# Reshaping a minibinder against an Entomospira ribosomal subunit interface protein

The starting design is a helical minibinder of 88 residues that rests its first two helices, and the loop between them, against a ribosomal subunit interface protein from Entomospira.

Target sequence: MEIEMSGVHYHISSATKEHIYKKTQHFEKMGHLLDRIHISIKASNTSGHESHEVHLHGKLAWHHAPAIDIYRTSDNLWGAIDDTFEAFSIALNKHKHKHKDIHHERILFDDEHA

Starting binder: DEELEEEMIELIEQIMELLEENGGEEDEEYGYFFMTAAAIAANFFGIEEGDDEEERRRNRRRKRRYIREARRLLEELEKFVEEKKKSQ

The two are predicted to dock like this:
């Protein structure tokens, strides 16, 4: 899995980079299930208030999977980062349910439900 | 906790080996297995260590449930691959 970070007209501090790396550690343990996570941070000013838009782009190893794109905006940068990773995990579970319905008939009689 | 993580990593590796051996990365019929494995792994590795003993014990039980789910998924995949080979 590749992890990339970029700032769009924004310099990402070393502390913020380290925070992002800590958040990605458990996704690294997923091995080859994930191809890439890309974190993009863009500064935004509205009415004199500084805020940040965080974009998380995740790509799975399965070529037919749609890319997962999460956007969160906040004046709390680290909170927005945390929220994108939480939303990414939720999105993975949503995709699981969609494909479970399609697959259900083929393994119905062999599948043991918990 | 390190034992549970090693066990999950091993299960994921076995699932991925089967998927790779059968061209599953490009085959729509394997999508359920890819997406379910990704969700299970994300949930398992997202469980943080607890702050006290009761929380740690609860989280350890949650981790064991995801390991059981991964084992079931591996068994389902093994059956699916075998059935697909018979239809070829």
């Amino acid at each position: 899995m590749e992890i990339e970070m970029s700032g769009v007209h924004y310099h990402i501090s070393s502390a913020t980079k380290e925070h992002i790396y800590k958040k990605t550690q458990h996704f690294e343990k997923m091995g080859h299930l994930l191809d890439r996570i890309h974190i993009s941070i863009k500064a935004s000013n509205t009415s004199g208030h500084e805020s940040h838009e965080v974009h998380l782009h995740g790509k799975l190893a399965w070529h037919h999977a749609p890319a997962i794109d999460i956007y969160r905006t906040s004046d709390n940068l680290w909170g927005a980062i945390d929220d994108t990773f939480e939303a990414f995990s939720i999105a993975l579970n949503k995709h699981k349910h969609k494909h479970k319905d399609i697959h259900h008939e083929r393994i119905l009689f062999d599948d043991e439900h918990a | 906790d390190e034992e549970l993580e090693e066990e999950m990593i091993e299960l994921i590796e076995q699932i991925m080996e089967l998927l790779e051996e059968n061209g599953g990365e490009e085959d729509e019929e394997y999508g359920y297995f890819f997406m379910t494995a990704a969700a299970i792994a994300a949930n398992f590795f997202g469980i943080e260590e607890g702050d006290d003993e009761e929380e740690r014990r609860r989280n350890r039980r949650r981790k064991r449930r995801y390991i059981r789910e991964a084992r079931r998924l591996l068994e389902e995949l093994e059956k699916f691959v075998e059935e697909k080979k018979k239809s070829q």

The binder's second helix supplies most of the interface. Its Phe34 and Met35 lie against the target loop around Trp62, while Ala41 and Ala42 meet target Met30, Phe45 covers target His26 and Lys29, and Asn43 hydrogen-bonds to target Asn93. From the first helix, Ile12 and Met16 touch target Leu33, and Glu5 forms a salt bridge with target Lys29.

All structures and changes in binding described here are computed, not measured. Each design is made from the incumbent, the best binder so far, and compared with it.

## E26Q

Relative to the incumbent, E26Q gives a roughly equivalent predicted binder. In the binder's loop, Gln26 lies against target His63 and keeps the hydrogen bond to target His64. That bond uses the binder's backbone, which may be why removing the side chain's charge matters so little. The starting design stays.

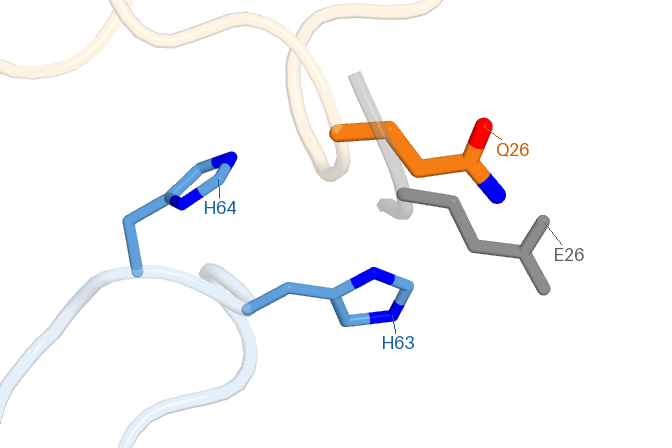
E26Q beside target His63 and His64, with the old side chain in gray, the new one in orange and target residues in blue. In every panel, a dashed line is a polar contact in that particular model; the text goes by what most predictions agree on, which may be fewer bonds.

## A39M and A42E

With A39M and A42E, the complex is predicted to form about as readily as before. On the second helix, Met39 adds target Leu92 to its neighbours. Glu42 reaches beyond target Met30 to Phe27 and Leu92, and hydrogen-bonds to target His26 and Ser89. However, the binder shifts and its loop lets go of target His63. That loss, or the cost of burying a carboxylate, may offset the gains. Neither replacement is kept.

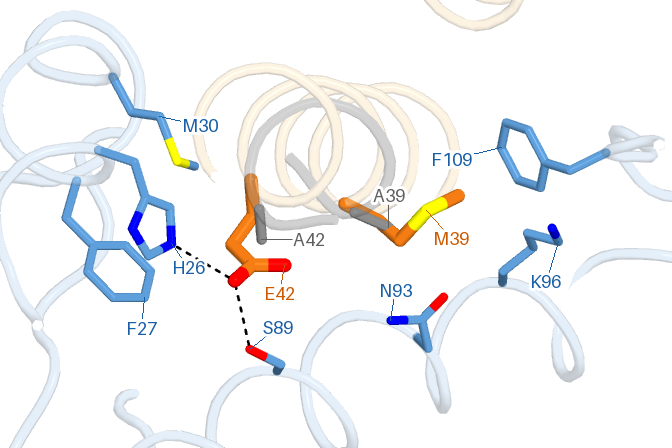
A39M and A42E among target residues including His26, Phe27, Met30, Ser89 and Asn93.

## E20D and A41D

Against the target, E20D with A41D makes for a far worse predicted binder, with no reliable bound structure, and both are dropped. In the incumbent, Glu20 on the first helix only grazes target His32, whereas Ala41 sits against target Met30. Pressing a charge onto that methionine seems the likelier problem, although the two replacements are not tested separately.

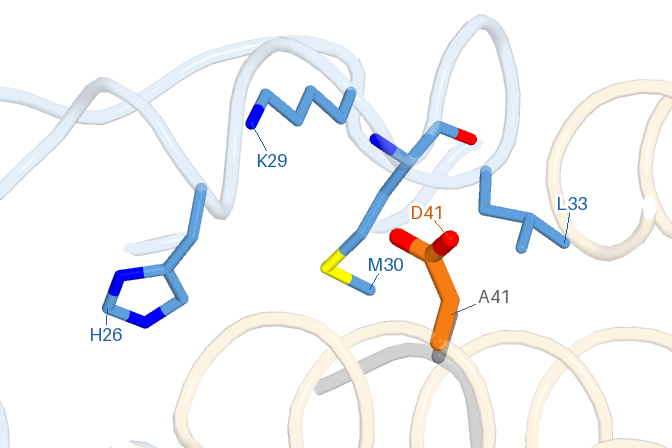
A41D laid onto the earlier design's pose, near target His26, Lys29, Met30 and Leu33.

## E5Q and I12A

Consider E5Q with I12A. Predicted affinity falls below the incumbent's, and the binder's placement becomes uncertain. Glutamine lacks the charge for the salt bridge to target Lys29, and alanine has little of isoleucine's reach toward target Leu33. Either loss could loosen the first helix, and Glu5 and Ile12 both remain.

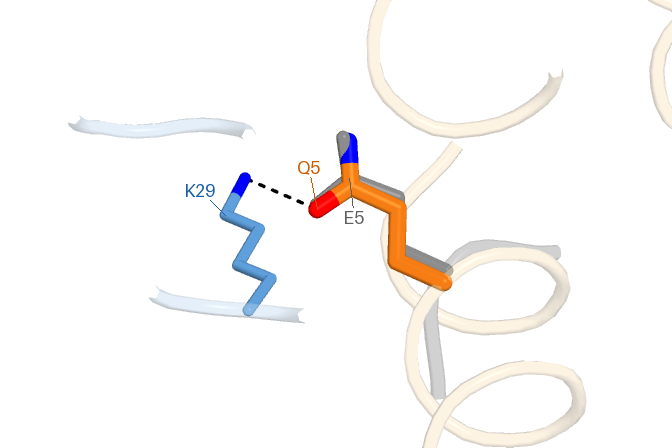
E5Q shown with target Lys29.

## M35K and A42T

Compared with the incumbent, M35K and A42T yield a much poorer predicted binder, which cannot be placed with confidence and is set aside. Binder Met35 had nestled among target Leu60, Trp62, His95 and His99, where lysine's charge would probably be poorly solvated. Threonine at 42 also puts a polar, β-branched residue into the helix beside target Met30, so the blame may be shared.

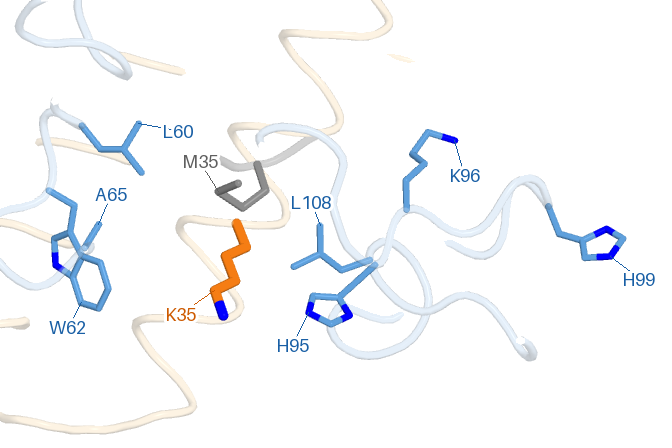
M35K with target residues including Leu60, Trp62, His95 and His99.

## E20M and R72F

After E20M and R72F, the complex is expected to form about as readily. Met20 loses the glancing contact that Glu20 made with target His32. On the third helix, Phe72 finds target Arg106, where Arg72 had no lasting partner. Both positions seem too peripheral to matter much, and the incumbent stands.

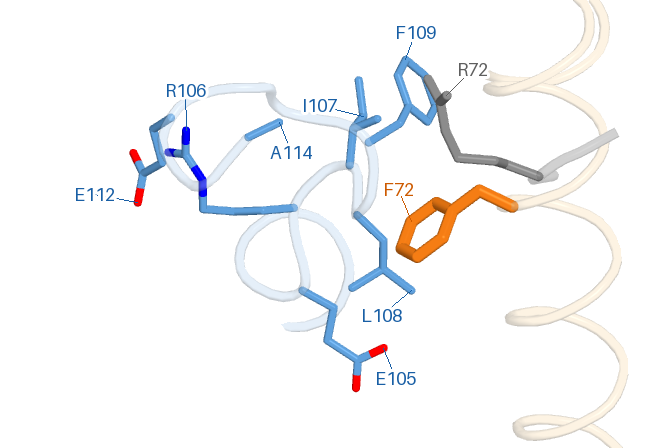
R72F near target Arg106 and its neighbours, including Glu105, Ile107 and Phe109.

## G31M

G31M makes for a better predicted binder against this target. Gly31, early in the second helix, hardly reaches target Trp62, but methionine lies against that ring and against target His64, Ala65 and His99. The binder's loop gives up its hydrogen bonds to target His63 and His64, while binder Glu13 gains one to target His32. Filling the space beside the tryptophan probably drives the improvement, and replacing glycine may also steady the helix. This design becomes the incumbent.

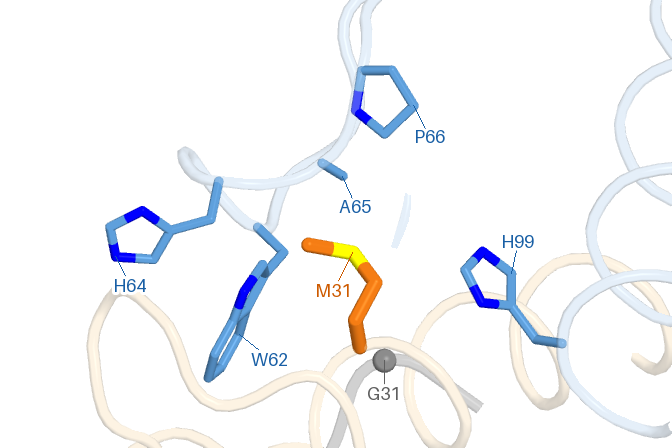
G31M with target Trp62, His64, Ala65, Pro66 and His99.

## A37W

Take A37W. Relative to the incumbent, computed affinity is sharply lowered, and no convincing complex emerges. Ala37, on the second helix, just brushes target Leu33. A light contact need not mean spare room, and a rigid indole probably cannot fit without disturbing the interface or the binder's own fold. Alanine stays.

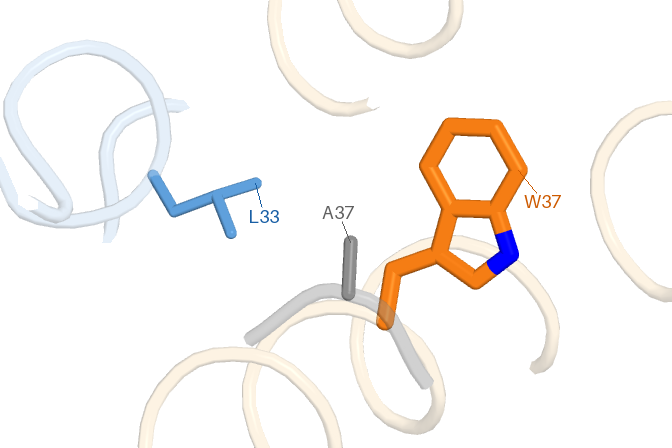
A37W shown with target Leu33.

## R72K

R72K leaves the binder about equivalent to the incumbent in predicted binding. Neither arginine nor lysine holds a steady contact with the target here, and the charge is conserved. Elsewhere, a salt bridge from binder Glu29 to target Arg106 disappears, as does the contact of binder Thr36 with target Lys96, at no evident cost. The replacement is not adopted.

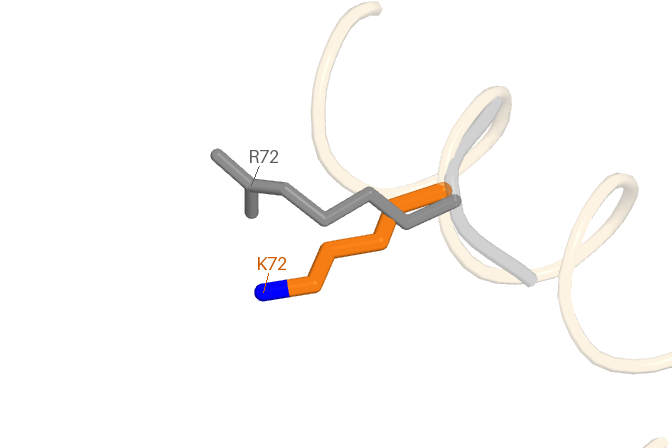
R72K, with no target residue close enough to be drawn.

## Y32D and R72K

Upon Y32D and R72K, the modelled complex forms about as readily as the incumbent's. Binder Tyr32 had leaned on target His99 and Lys100, whereas the shorter Asp32 only skims target His95 and His99. Lys72 again has no steady partner. The binder shifts and its Arg65 pairs with target Asp111, perhaps compensating for the lost ring. The incumbent is unchanged.

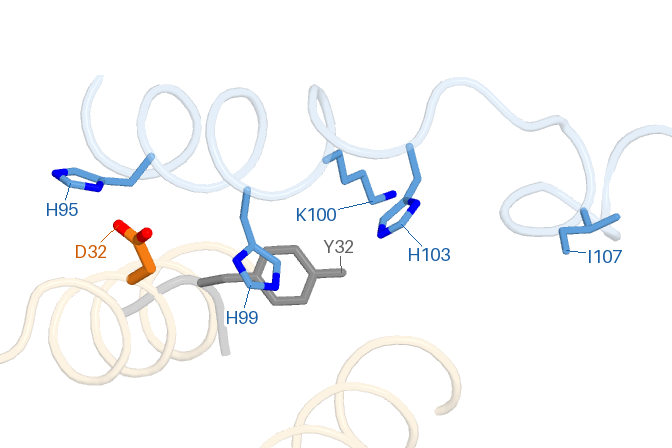
Y32D with target His95, His99, Lys100, His103 and Ile107.

## F45L and E69D

Together, F45L and E69D make for a far worse binder in the prediction, without a dependable docked position, and both are discarded. Binder Phe45 had spread across His26, Lys29 and Met30 on a target helix, while Glu69 on the binder's third helix scarcely met target Lys96. Losing the broad aromatic face is the more plausible cause, though aspartate could also weaken the third helix.

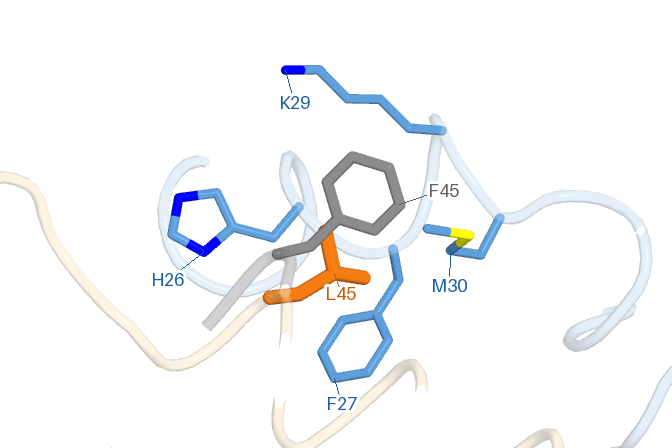
F45L with target His26, Phe27, Lys29 and Met30.

## A37L

Consider A37L. Predicted affinity is neither clearly raised nor lowered, so it is not carried forward. Leu37 makes fuller contact with target Leu33 than alanine does. Taken with the tryptophan result, this suggests that the site has room for a moderate aliphatic side chain but gains little from one.

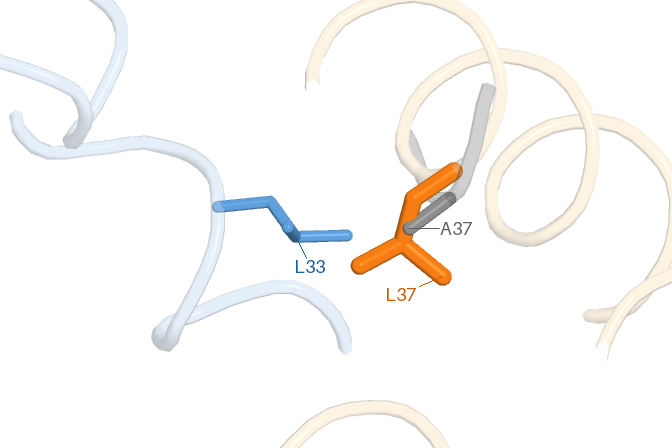
A37L beside target Leu33.

## E13M

Relative to the incumbent, E13M produces a comparable predicted binder. On the first helix, Met13 still lies against target His32 but loses glutamate's hydrogen bond to it, and binder Glu29 again parts from target Arg106. These polar links may be worth little because water competes for them. Glu13 is retained.

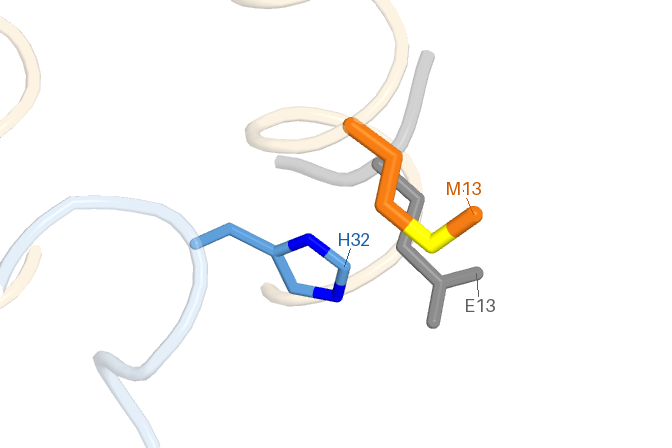
E13M beside target His32.

## Y32D and A38V

With Y32D and A38V, the complex is predicted to form more readily, and both enter the incumbent. On the second helix, Ala38 had only grazed target Met30, Leu33 and Leu92, whereas valine settles against both leucines. Asp32 leaves tyrosine's partners and hydrogen-bonds to target His95, His97 and the backbone of Lys98. Binder Phe33 and Thr36 also meet target His97.

Since Y32D brought no gain alongside R72K, better hydrophobic filling by Val38 is an attractive explanation. But valine is not tested alone, and Asp32 makes different contacts here, so the two may cooperate.

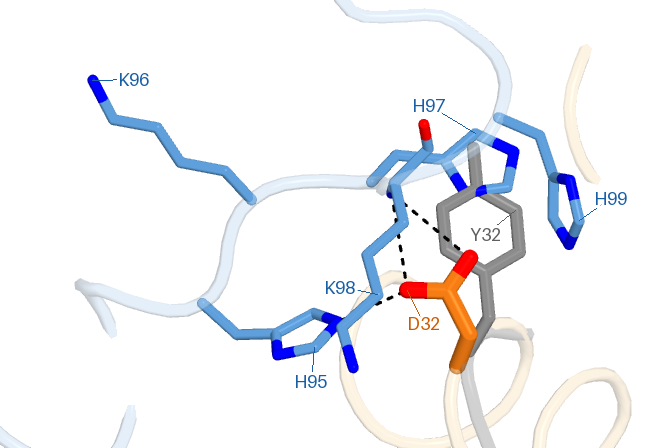
Y32D, with the old binder laid onto the new pose, beside target His95 through His99.

## G24E and A42L

Against the target, G24E with A42L makes for a better predicted binder, and both are kept. Ala42 already touches target Met30 and Leu92, and leucine extends to target Phe27 and Ser89 as well. In the binder's loop, Glu24 loses glycine's backbone hydrogen bond to target His64 and only brushes that residue and Trp62. Binder Leu19 gains a backbone hydrogen bond to target Trp62, while Asp32 loses its bonds to target His95 and Lys98.

Leucine's fit to a largely nonpolar hollow seems the likeliest benefit, since glutamate reached the same residues without a net gain. A contribution from G24E remains possible.

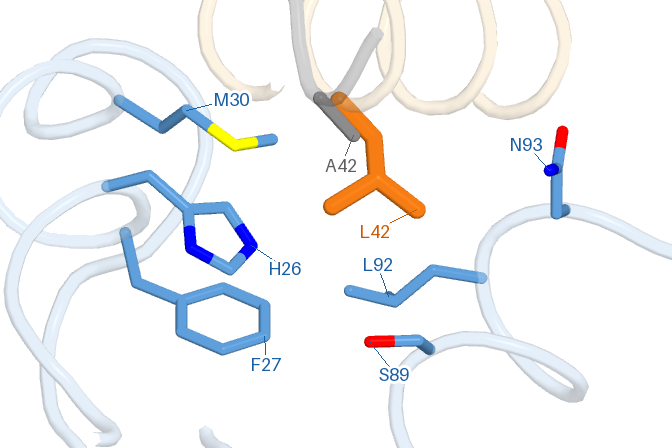
A42L among target His26, Phe27, Met30, Ser89, Leu92 and Asn93.

## M31V and L42A

Take M31V with L42A. Computed affinity is lowered relative to the incumbent, so neither is kept. Val31 still touches target Trp62 but falls short of Ala65 and Pro66, and Ala42 retains only target Met30. The binder also shifts. The result fits a need for nonpolar reach at these positions, without showing how much each loss costs.

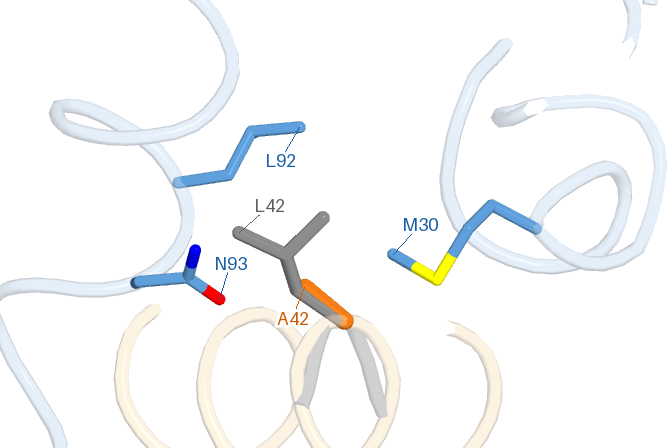
L42A, with the old binder laid onto the new pose, near target Met30, Leu92 and Asn93.

## G24E, G31M, Y32D, A38V and A42L together

The best design overall carries these five replacements. It is predicted to bind far better than the starting design, and its interface is modelled with confidence.

Final binder: DEELEEEMIELIEQIMELLEENGEEEDEEYMDFFMTAVAIALNFFGIEEGDDEEERRRNRRRKRRYIREARRLLEELEKFVEEKKKSQ

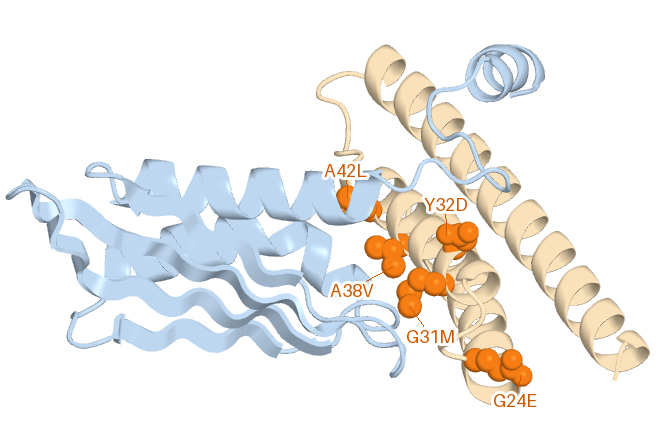
The whole final complex, with the target in pale blue, the binder in pale orange and side chains that differ from the start as orange spheres.

The predictions favor a binder whose second helix presents well-fitted nonpolar side chains to two neighbouring target patches. At the target's Trp62 loop, that means a long, flexible methionine at binder position 31, the only replacement to help on its own, flanked by aromatic Tyr30 and Phe34. At the patch formed by target Phe27, Met30, Leu33 and Leu92, they favor aliphatic Val38 and Leu42, although each arrived with a second replacement.

Around these, the favored binder keeps hydrophobic Met35, small Ala41 and aromatic Phe45, with Asn43 hydrogen-bonded to target Asn93. Its first helix keeps Ile12 against target Leu33 and acidic Glu5 paired with target Lys29. Binder positions 13, 26 and 72 appear tolerant of the replacements tried.

The predictions argue against tryptophan at binder position 37. Less directly, because the evidence comes from paired replacements, they also disfavor a charge at 35 or 41, removing the ring at 45, and giving up Glu5 and Ile12 together.